# Editing a minibinder against a bacterial acetyltransferase

Our target is an acetyltransferase (GNAT) domain-containing protein from Enterobacterales: MQYILTPTLNTTDQQELLFGLRRYNHTFLPPQDVGHFGVYCRDAQGVMLGGLNASIKGQWLCIDYLWVDESVRGQGMGGRLLQQAEGHAQHLGCQLSLVDTFSFQAPLFYTKLGYQTVMTLQDFPKVGMQRHYLRKDLNL

Our starting design is a minibinder of 71 residues: SRKAFLRKLYRLFKEKFKIAGDDPELKKKYFFEIINYGYDQYPDKKAFEFYEELYRAFRAGGSLDEVFSRV

The predicted pose of the binder on its target:
Amino acid sequence: MQYILTPTLNTTDQQELLFGLRRYNHTFLPPQDVGHFGVYCRDAQGVMLGGLNASIKGQWLCIDYLWVDESVRGQGMGGRLLQQAEGHAQHLGCQLSLVDTFSFQAPLFYTKLGYQTVMTLQDFPKVGMQRHYLRKDLNL
Amino acid sequence: SRKAFLRKLYRLFKEKFKIAGDDPELKKKYFFEIINYGYDQYPDKKAFEFYEELYRAFRAGGSLDEVFSRV
Repeated sequence: MQYILTPTLNTTDQQELLFGLRRYNHTFLPPQDVGHFGVYCRDAQGVMLGGLNASIKGQWLCIDYLWVDESVRGQGMGGRLLQQAEGHAQHLGCQLSLVDTFSFQAPLFYTKLGYQTVMTLQDFPKVGMQRHYLRKDLNL
Repeated sequence: SRKAFLRKLYRLFKEKFKIAGDDPELKKKYFFEIINYGYDQYPDKKAFEFYEELYRAFRAGGSLDEVFSRV
């Protein structure tokens, strides 16, 4: 048995590892309890103006990425993207939403939309920064 | 349907394994790409059991054709 450190990931190793994890996980989280989806907004030329990627894990919506282009910030697009994701998750039976965001991003965006901070990591990823973990009850 | 999806999966395996020829690393690459595609596109409990059978056959050096013949 040898332990091999691979300093640069390759897609084959990543796919084999992913399948191994899925074999273990599916006995605890059946396929109807797991998923991924996105909500996107594009201009007339098809260029993305903003978007959101999300995961479903049991009764939880997880917001993985959320971005709005600078040219259209301050127009409510982020909130509309988030509300669509929350609505879809509610339709699928989710009751809670989780997001984690850096202190230099827009944590007030989430708190204004009903999220509450449940944990903060200090000095992450660097001294003077924080990582905030927030949740929202989708049925309130 | 599950049967129709598994037939599509079989065609993908045959196509990619033909391209891989006798290259075991390329076969391994295609195997895991296709199996994870199955997990993503047809997330069904019975299909997952079939993906497990495919994995066991692949690791044992057995024929994927034989596993698909049971569908």

Let's begin with the site. A helical stretch of the target presents T12, Q15 and E16, then the hydrophobic L18 and F19, then R22, R23 and H26. Beyond it, a loop carries P31 and Q32.

The binder meets this surface with helices 2 and 3. Its F32, I35, Y39 and Y55 gather around target F19, and its N36 hydrogen-bonds to target Q15 and R22. Binder K28, D40 and E52 form salt bridges with target E16, R22 and R23, respectively.

All structures and binding outcomes here come from computation, not measurement. Each mutant is made from the best design so far, which we call the reference, and is compared with it. Edits are always in the binder.

## I35→M/Y39→N/D44→E

Our first mutant, I35→M/Y39→N/D44→E, is a poorer predicted binder. In the reference, I35 and Y39 on helix 2 lie against target F19, and Y39 also meets target R22, while the loop residue D44 only grazes target P31. The mutant cannot be placed reliably, so we have no new contacts to inspect and cannot single out one edit.

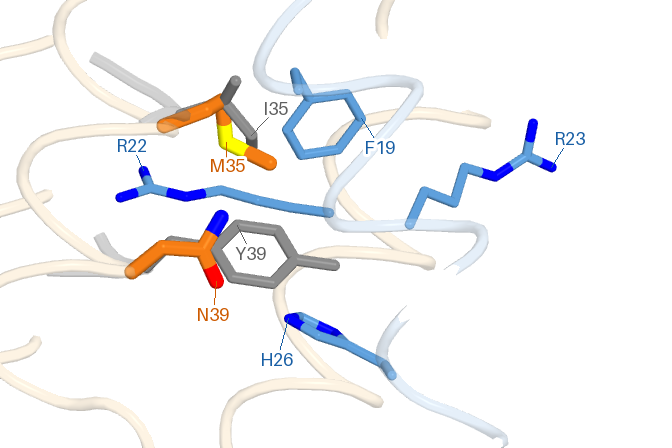
Y39→N and I35→M, with old side chains in gray, new ones in orange, and target F19, R22, R23 and H26 in blue. The close-ups each come from a single predicted structure, whose polar contacts are dashed; the text goes by what most predictions agree on, which may be fewer bonds.

## Y39→K

With Y39→K alone, predicted affinity falls. The ring that covers target F19 and R22 is gone, and no dependable binding arrangement emerges. Lysine probably makes a poor cover for a phenyl ring, and it would bring positive charge close to an arginine. We keep the starting design.

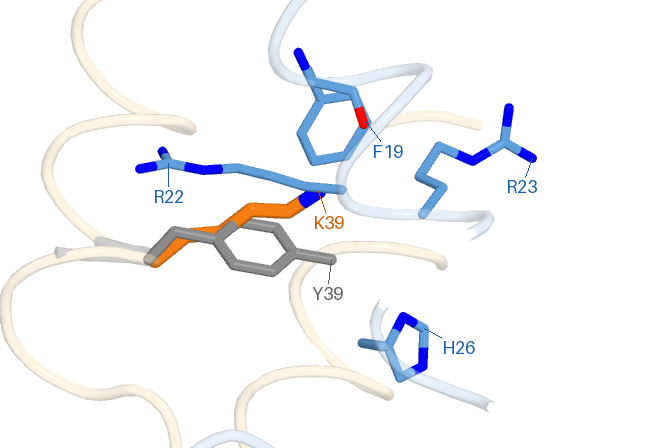
Y39→K, overlaid on the reference pose, with target F19, R22, R23 and H26.

## K29→L/P43→F/D44→F

The combination K29→L/P43→F/D44→F is predicted to be harmless, but brings no real gain. On helix 2, L29 keeps the contact with target T12 and adds T11. In the loop, F43 settles against target P31, while F44 finds no lasting partner. Other contacts come and go, with binder Y39 shifting from target F19 toward P31. Gains and losses may cancel, and the reference stays.

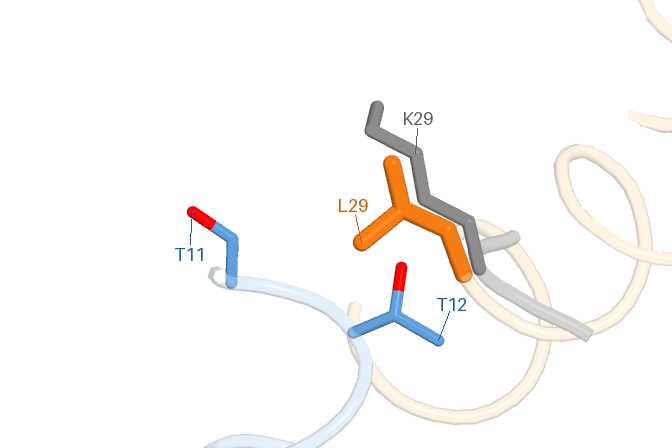
K29→L beside target T11 and T12.

## F32→Y/Y39→V

Next, F32→Y/Y39→V is predicted to boost binding greatly. Both positions lie on helix 2. Y32 keeps phenylalanine's contacts with target Q15, E16 and F19 and adds a hydrogen bond to E16. V39, though much smaller than tyrosine, still reaches target F19 and R22.

Notice the neighbors, too: binder F48 now meets target F19 and R22, and binder P43 meets target Q32. Perhaps valine preserves a nonpolar surface while making room for F48, although we cannot divide the credit between the edits. This mutant becomes the reference.

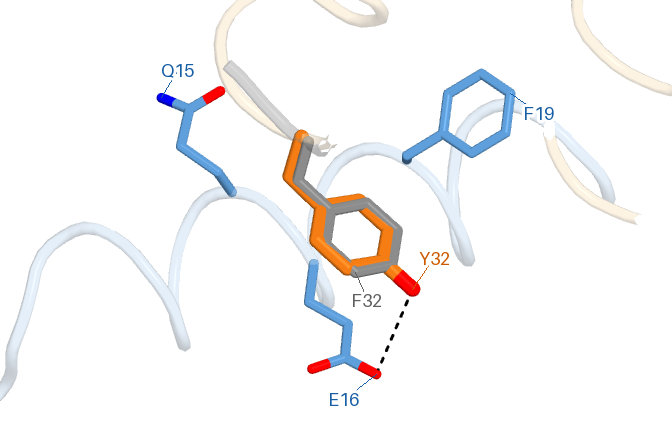
F32→Y with target Q15, E16 and F19.

## E66→D

E66→D leaves predicted affinity about where it is. This helix 4 position keeps its charge and makes no persistent target contact with either side chain. Binder E52 loses some packing against target R23, apparently at little cost. We do not keep the edit.

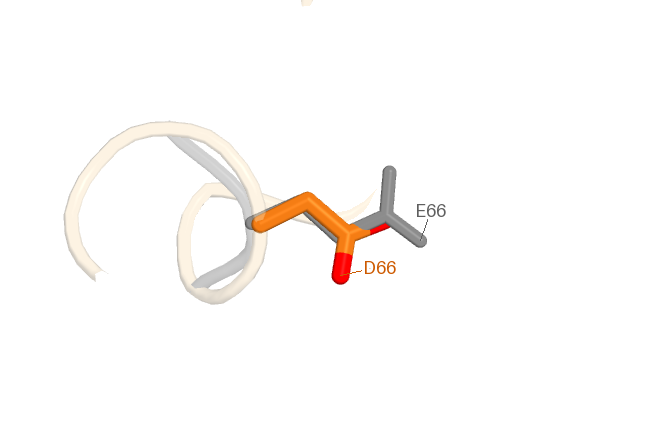
E66→D, with no target residue near enough to draw.

## G38→A/K45→E/E52→I

The mutant G38→A/K45→E/E52→I is superior by the score. On helix 3, I52 gives up glutamate's salt bridge to target R23 but still rests against that arginine, which gains a hydrogen bond from binder Y55. E45 merely brushes the target loop, and position 38 stays out of contact.

Isoleucine may suit the hydrocarbon stem of arginine, and alanine may steady helix 2 better than glycine, but neither effect is isolated. All three edits enter the reference.

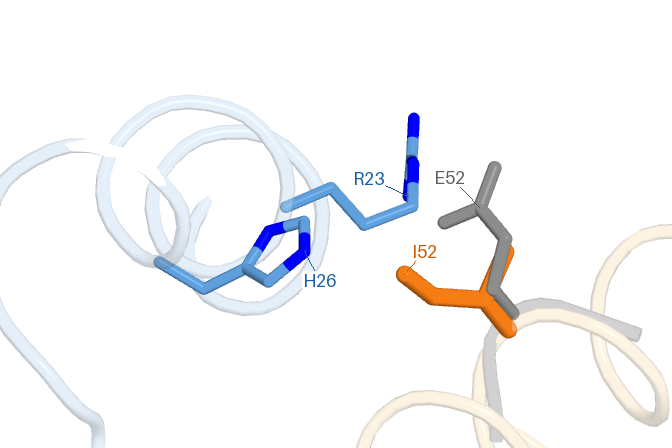
E52→I next to target R23 and H26.

## K28→W

K28→W is predicted to be harmful. This helix 2 lysine touches target T12 and pairs with the negative charge of target E16, whereas tryptophan holds on to neither. Farther along, binder V39 loses target F19 and binder I52 loses target R23. A large neutral ring seems a poor match for this polar end of the site.

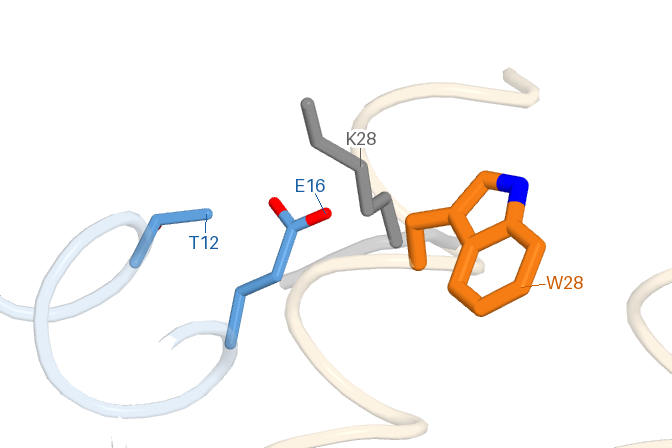
K28→W with target T12 and E16.

## I35→Y/D44→M

Predicted affinity falls sharply with I35→Y/D44→M. In the reference, I35 sits directly against target F19, while D44 hardly reaches target Q32. The mutant yields no trustworthy complex. Tyrosine may crowd the space around target F19, though the loop edit could contribute as well.

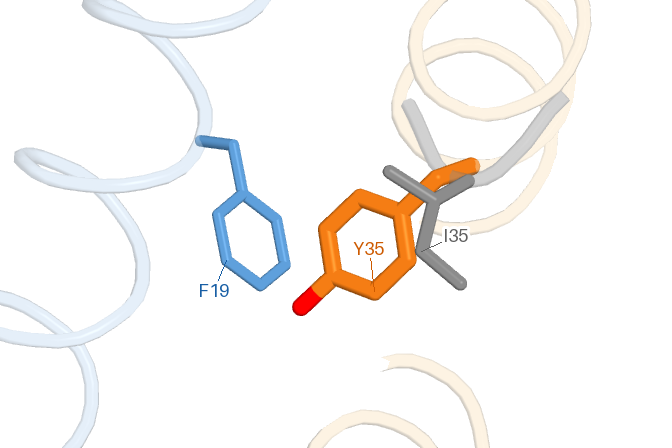
I35→Y beside target F19.

## N36→E

The single edit N36→E is predicted to diminish binding. From helix 2, asparagine hydrogen-bonds to target R22 and to both the backbone and side chain of target Q15, while touching L18. Glutamate gains a salt bridge to R22 but gives up that network and the L18 contact.

An amide can both donate and accept hydrogen bonds, whereas a carboxylate only accepts. That probably explains why the attractive charge is not enough, and N36 stays.

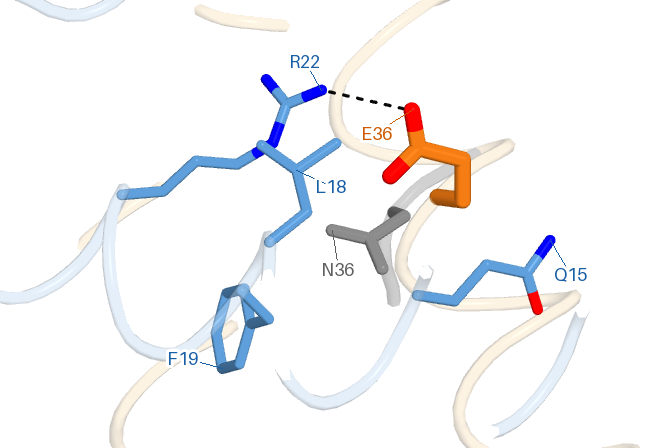
N36→E among target Q15, L18, F19 and R22.

## Y32→F/E45→P/Y55→R

Y32→F/E45→P/Y55→R gives a much poorer predicted binder. F32 keeps its packing but cannot make tyrosine's hydrogen bond to target E16, and P45 comes up against target Q32. On helix 3, R55 still touches target F19, but a nearby positive charge replaces tyrosine's packing and hydrogen bond with target R23. Repulsion is a plausible cause, although the edits arrive together.

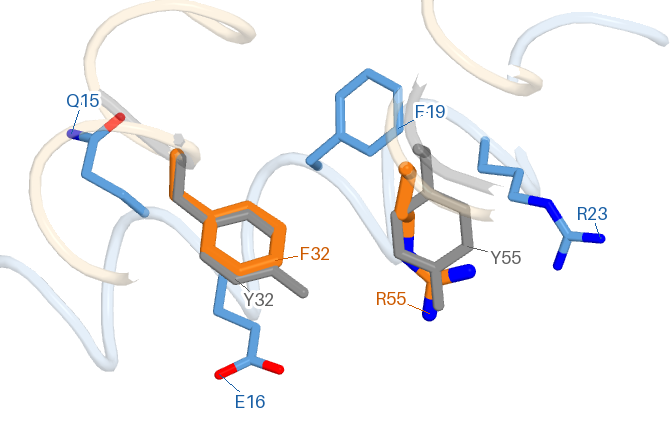
Y32→F and Y55→R with target Q15, E16, F19 and R23.

## R56→D

R56→D is predicted to be helpful. Arginine at this helix 3 position has no stable partner on the target, while aspartate forms a salt bridge with target R23. Complementary charge is the likely reason for the gain. It comes even though the hydrogen bonds from binder Y32 to target E16 and from binder Y55 to target R23 disappear, so neither looks essential. We carry D56 into the reference.

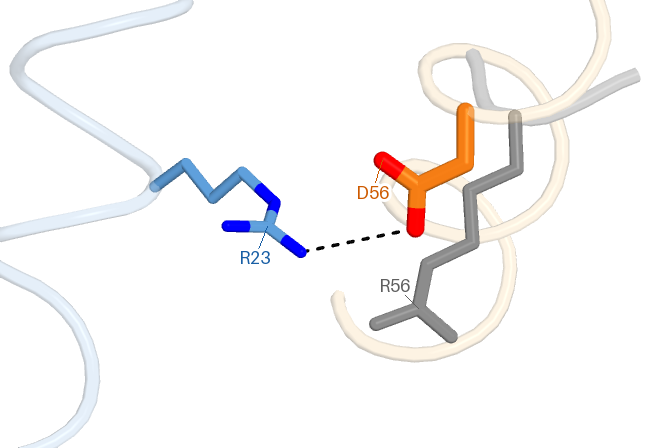
R56→D beside target R23.

## Y32→N/I35→Y/P43→V

By the score, Y32→N/I35→Y/P43→V is far inferior. These edits span the interface: in the reference, Y32 meets target Q15 and E16, I35 meets target F19, and P43 meets target P31 and Q32. The mutant's placement is too uncertain to interpret. I35→Y again appears in a large loss, but again in company.

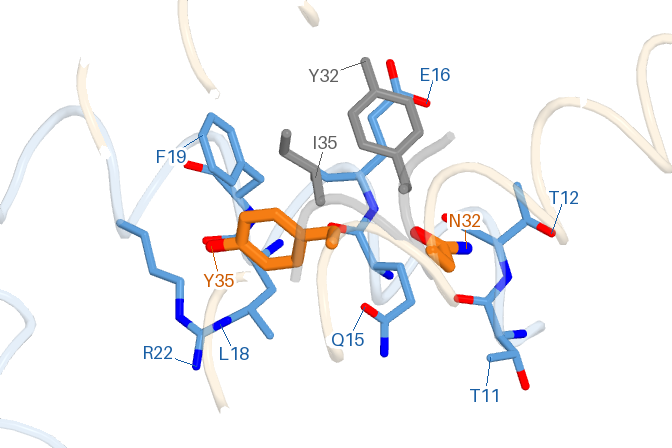
Y32→N and I35→Y, overlaid on the reference pose, with target T11, T12, Q15, E16, L18, F19 and R22.

## Y51→R

With Y51→R, predicted affinity falls steeply. In the reference, this helix 3 tyrosine forms part of the wall around target F19, and with arginine there we get no convincing bound structure. Here the loss belongs to one edit. It probably reflects putting a flexible, charged side chain into a largely nonpolar cluster.

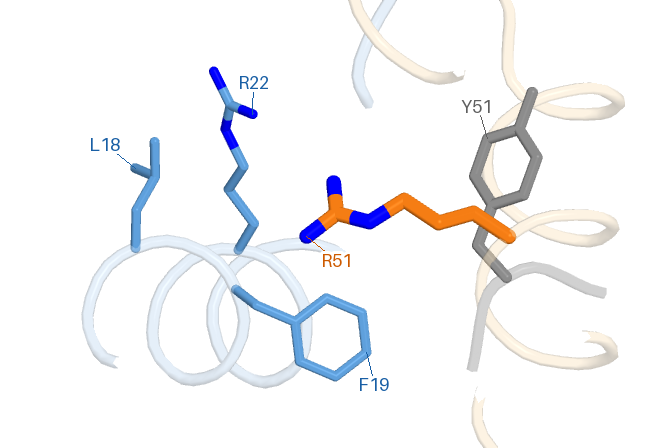
Y51→R with target L18, F19 and R22.

## Y32→F/Y55→R

The pair Y32→F/Y55→R is predicted to be very harmful. F32 retains target Q15 and E16 and even adds F19. R55 again sits close to target R23, and binder D56 loses its salt bridge to that arginine. So this pair does not need the proline at 45 to do damage. The contacts point toward R55, though that remains an inference.

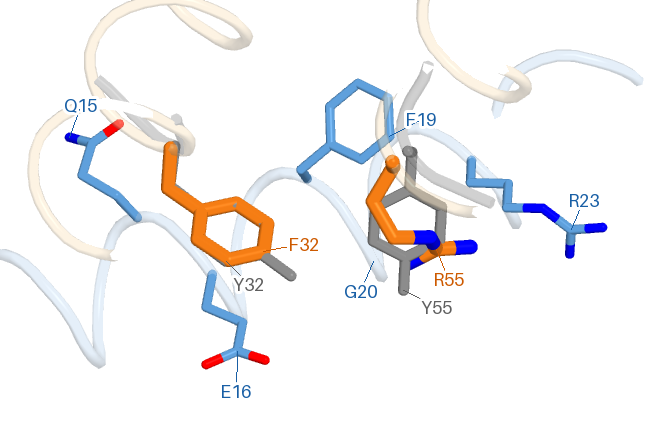
Y32→F and Y55→R with target Q15, E16, F19, G20 and R23.

## Y32→R/P43→M/F48→Y

Y32→R/P43→M/F48→Y is predicted to diminish binding severely. In the reference, F48 on helix 3 nestles among target F19, R22, R23, H26 and P31, with binder Y32 and P43 holding opposite ends of the site. An added hydroxyl may be hard to accommodate at 48, but without a reliable model of the mutant complex, the contacts cannot tell us.

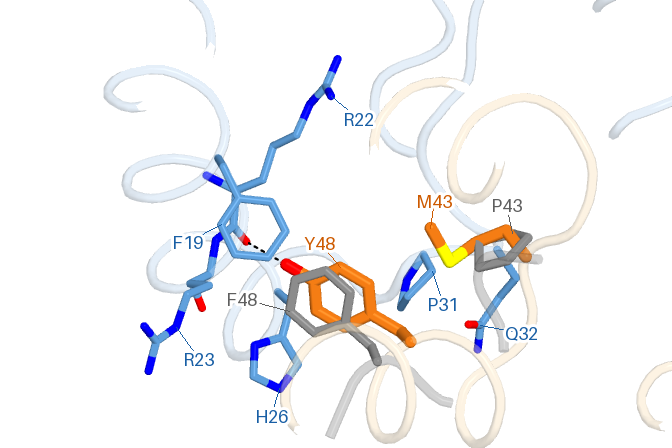
F48→Y and P43→M with target F19, R22, R23, H26, P31 and Q32.

## P43→T

The mutant P43→T is inferior by the score. Proline in the binder's loop leans on target P31 and Q32, and threonine keeps only P31. The lost contact may matter, and so may the rigidity that proline's ring gives the backbone.

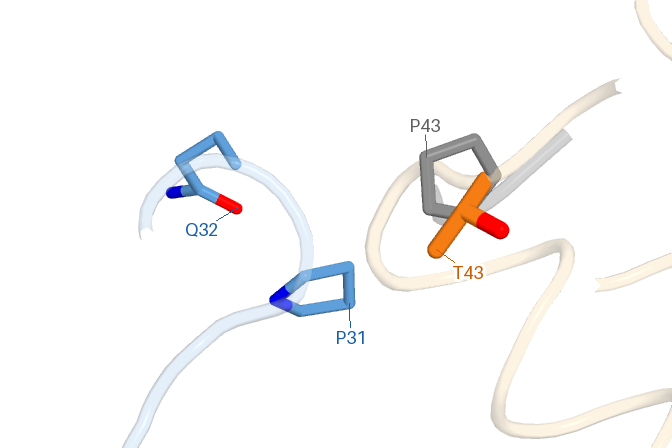
P43→T beside target P31 and Q32.

## F48→W/I52→A

F48→W/I52→A makes a far poorer predicted binder. W48 keeps the contacts along the target helix but loses target P31. A52 scarcely reaches target R23, where isoleucine covers both R23 and H26. Binder P43 also lets go of target Q32, and a new hydrogen bond from binder E45 to target H26 does not compensate. Enlarging one side chain and shrinking its neighbor seems to spoil the fit of helix 3.

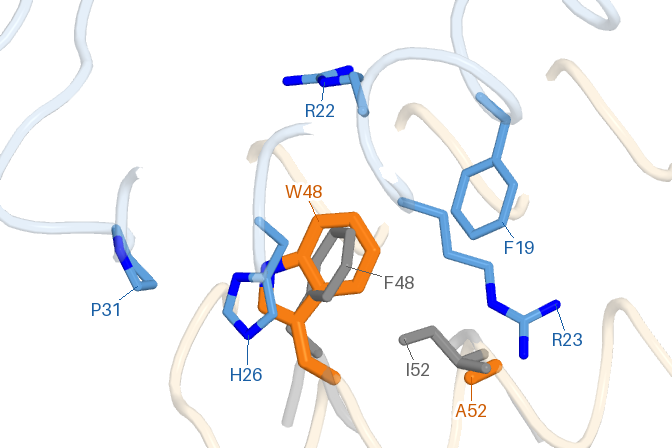
F48→W and I52→A with target F19, R22, R23, H26 and P31.

## P43→D

Predicted affinity falls with P43→D. Aspartate keeps target P31 and gains a hydrogen bond to target H26, but, like threonine, it loses target Q32. Binder F48 also loses target P31, and binder I52 loses target H26. The new polar bond appears to be worth less than the packing that proline supports.

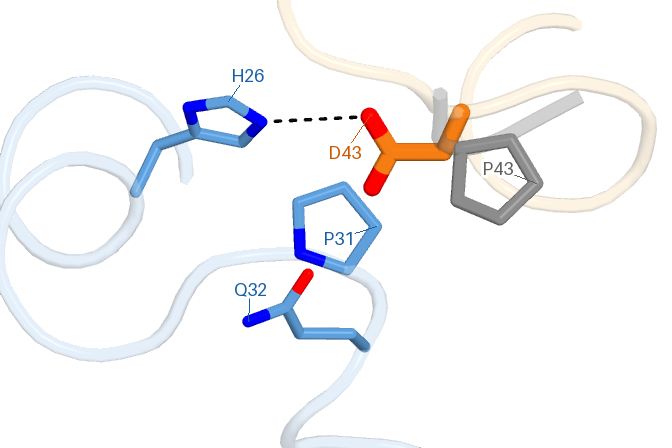
P43→D with target H26, P31 and Q32.

## P43→D/F48→V/Y55→F

Together, P43→D/F48→V/Y55→F are predicted to be strongly harmful. Of phenylalanine's broad contacts, V48 keeps only target H26. D43 holds only target P31, while F55 preserves the packing against target F19 and R23. Binder R59 also brings its positive charge near target R23. The loss is larger than with P43→D alone, and the missing ring at 48 is the likeliest reason, though it is not tested separately.

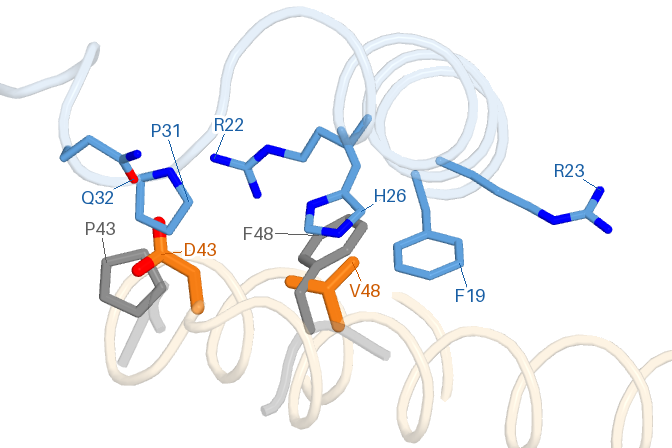
F48→V and P43→D with target F19, R22, R23, H26, P31 and Q32.

## The final design: F32→Y/G38→A/Y39→V/K45→E/E52→I/R56→D

The best design overall is the reference we reach with R56→D, a far better predicted binder than the start. Here is its sequence: SRKAFLRKLYRLFKEKFKIAGDDPELKKKYFYEIINYAVDQYPDEKAFEFYIELYDAFRAGGSLDEVFSRV

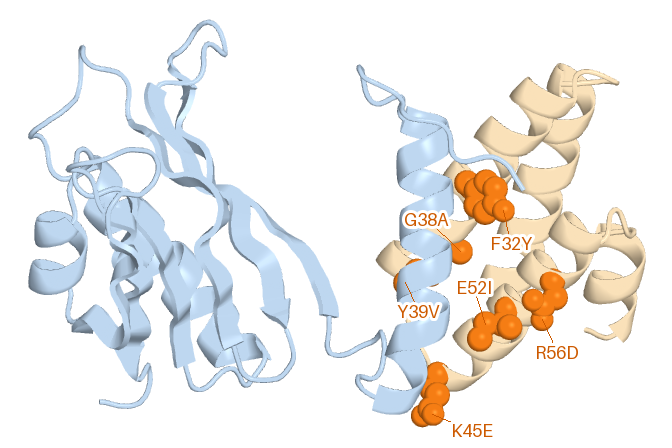
The final complex, with the target in pale blue, the binder in pale orange, and side chains that differ from the start as orange spheres.

## What this target wants from a binder

Above all, the predictions favor a fitted, largely nonpolar enclosure for target F19. The binder supplies aliphatic I35, compact V39, and aromatic F48, Y51 and Y55. Phenylalanine at 48 also reaches across to the target loop, and every mutant replacing it fares much worse, although each carries other edits.

Around that center, the predictions favor specific polar partners: an amide at binder 36 for target Q15 and R22, and acids at binder 40 and 56 for target R22 and R23. Binder I52 adds nonpolar contact with target R23 and H26. At one end of the site, binder K28 and Y32 cover target T12, Q15 and E16. At the other, proline is preferred at binder 43, against target P31 and Q32.

The predictions disfavor positive charge at binder 39 or 51, tryptophan at 28, and threonine or aspartate at 43. Arginine at 55 and tyrosine at 35 also look risky, though we see them only in combinations. And as glutamate at 36 suggests, a new salt bridge may not repay the loss of a well-matched hydrogen-bond network.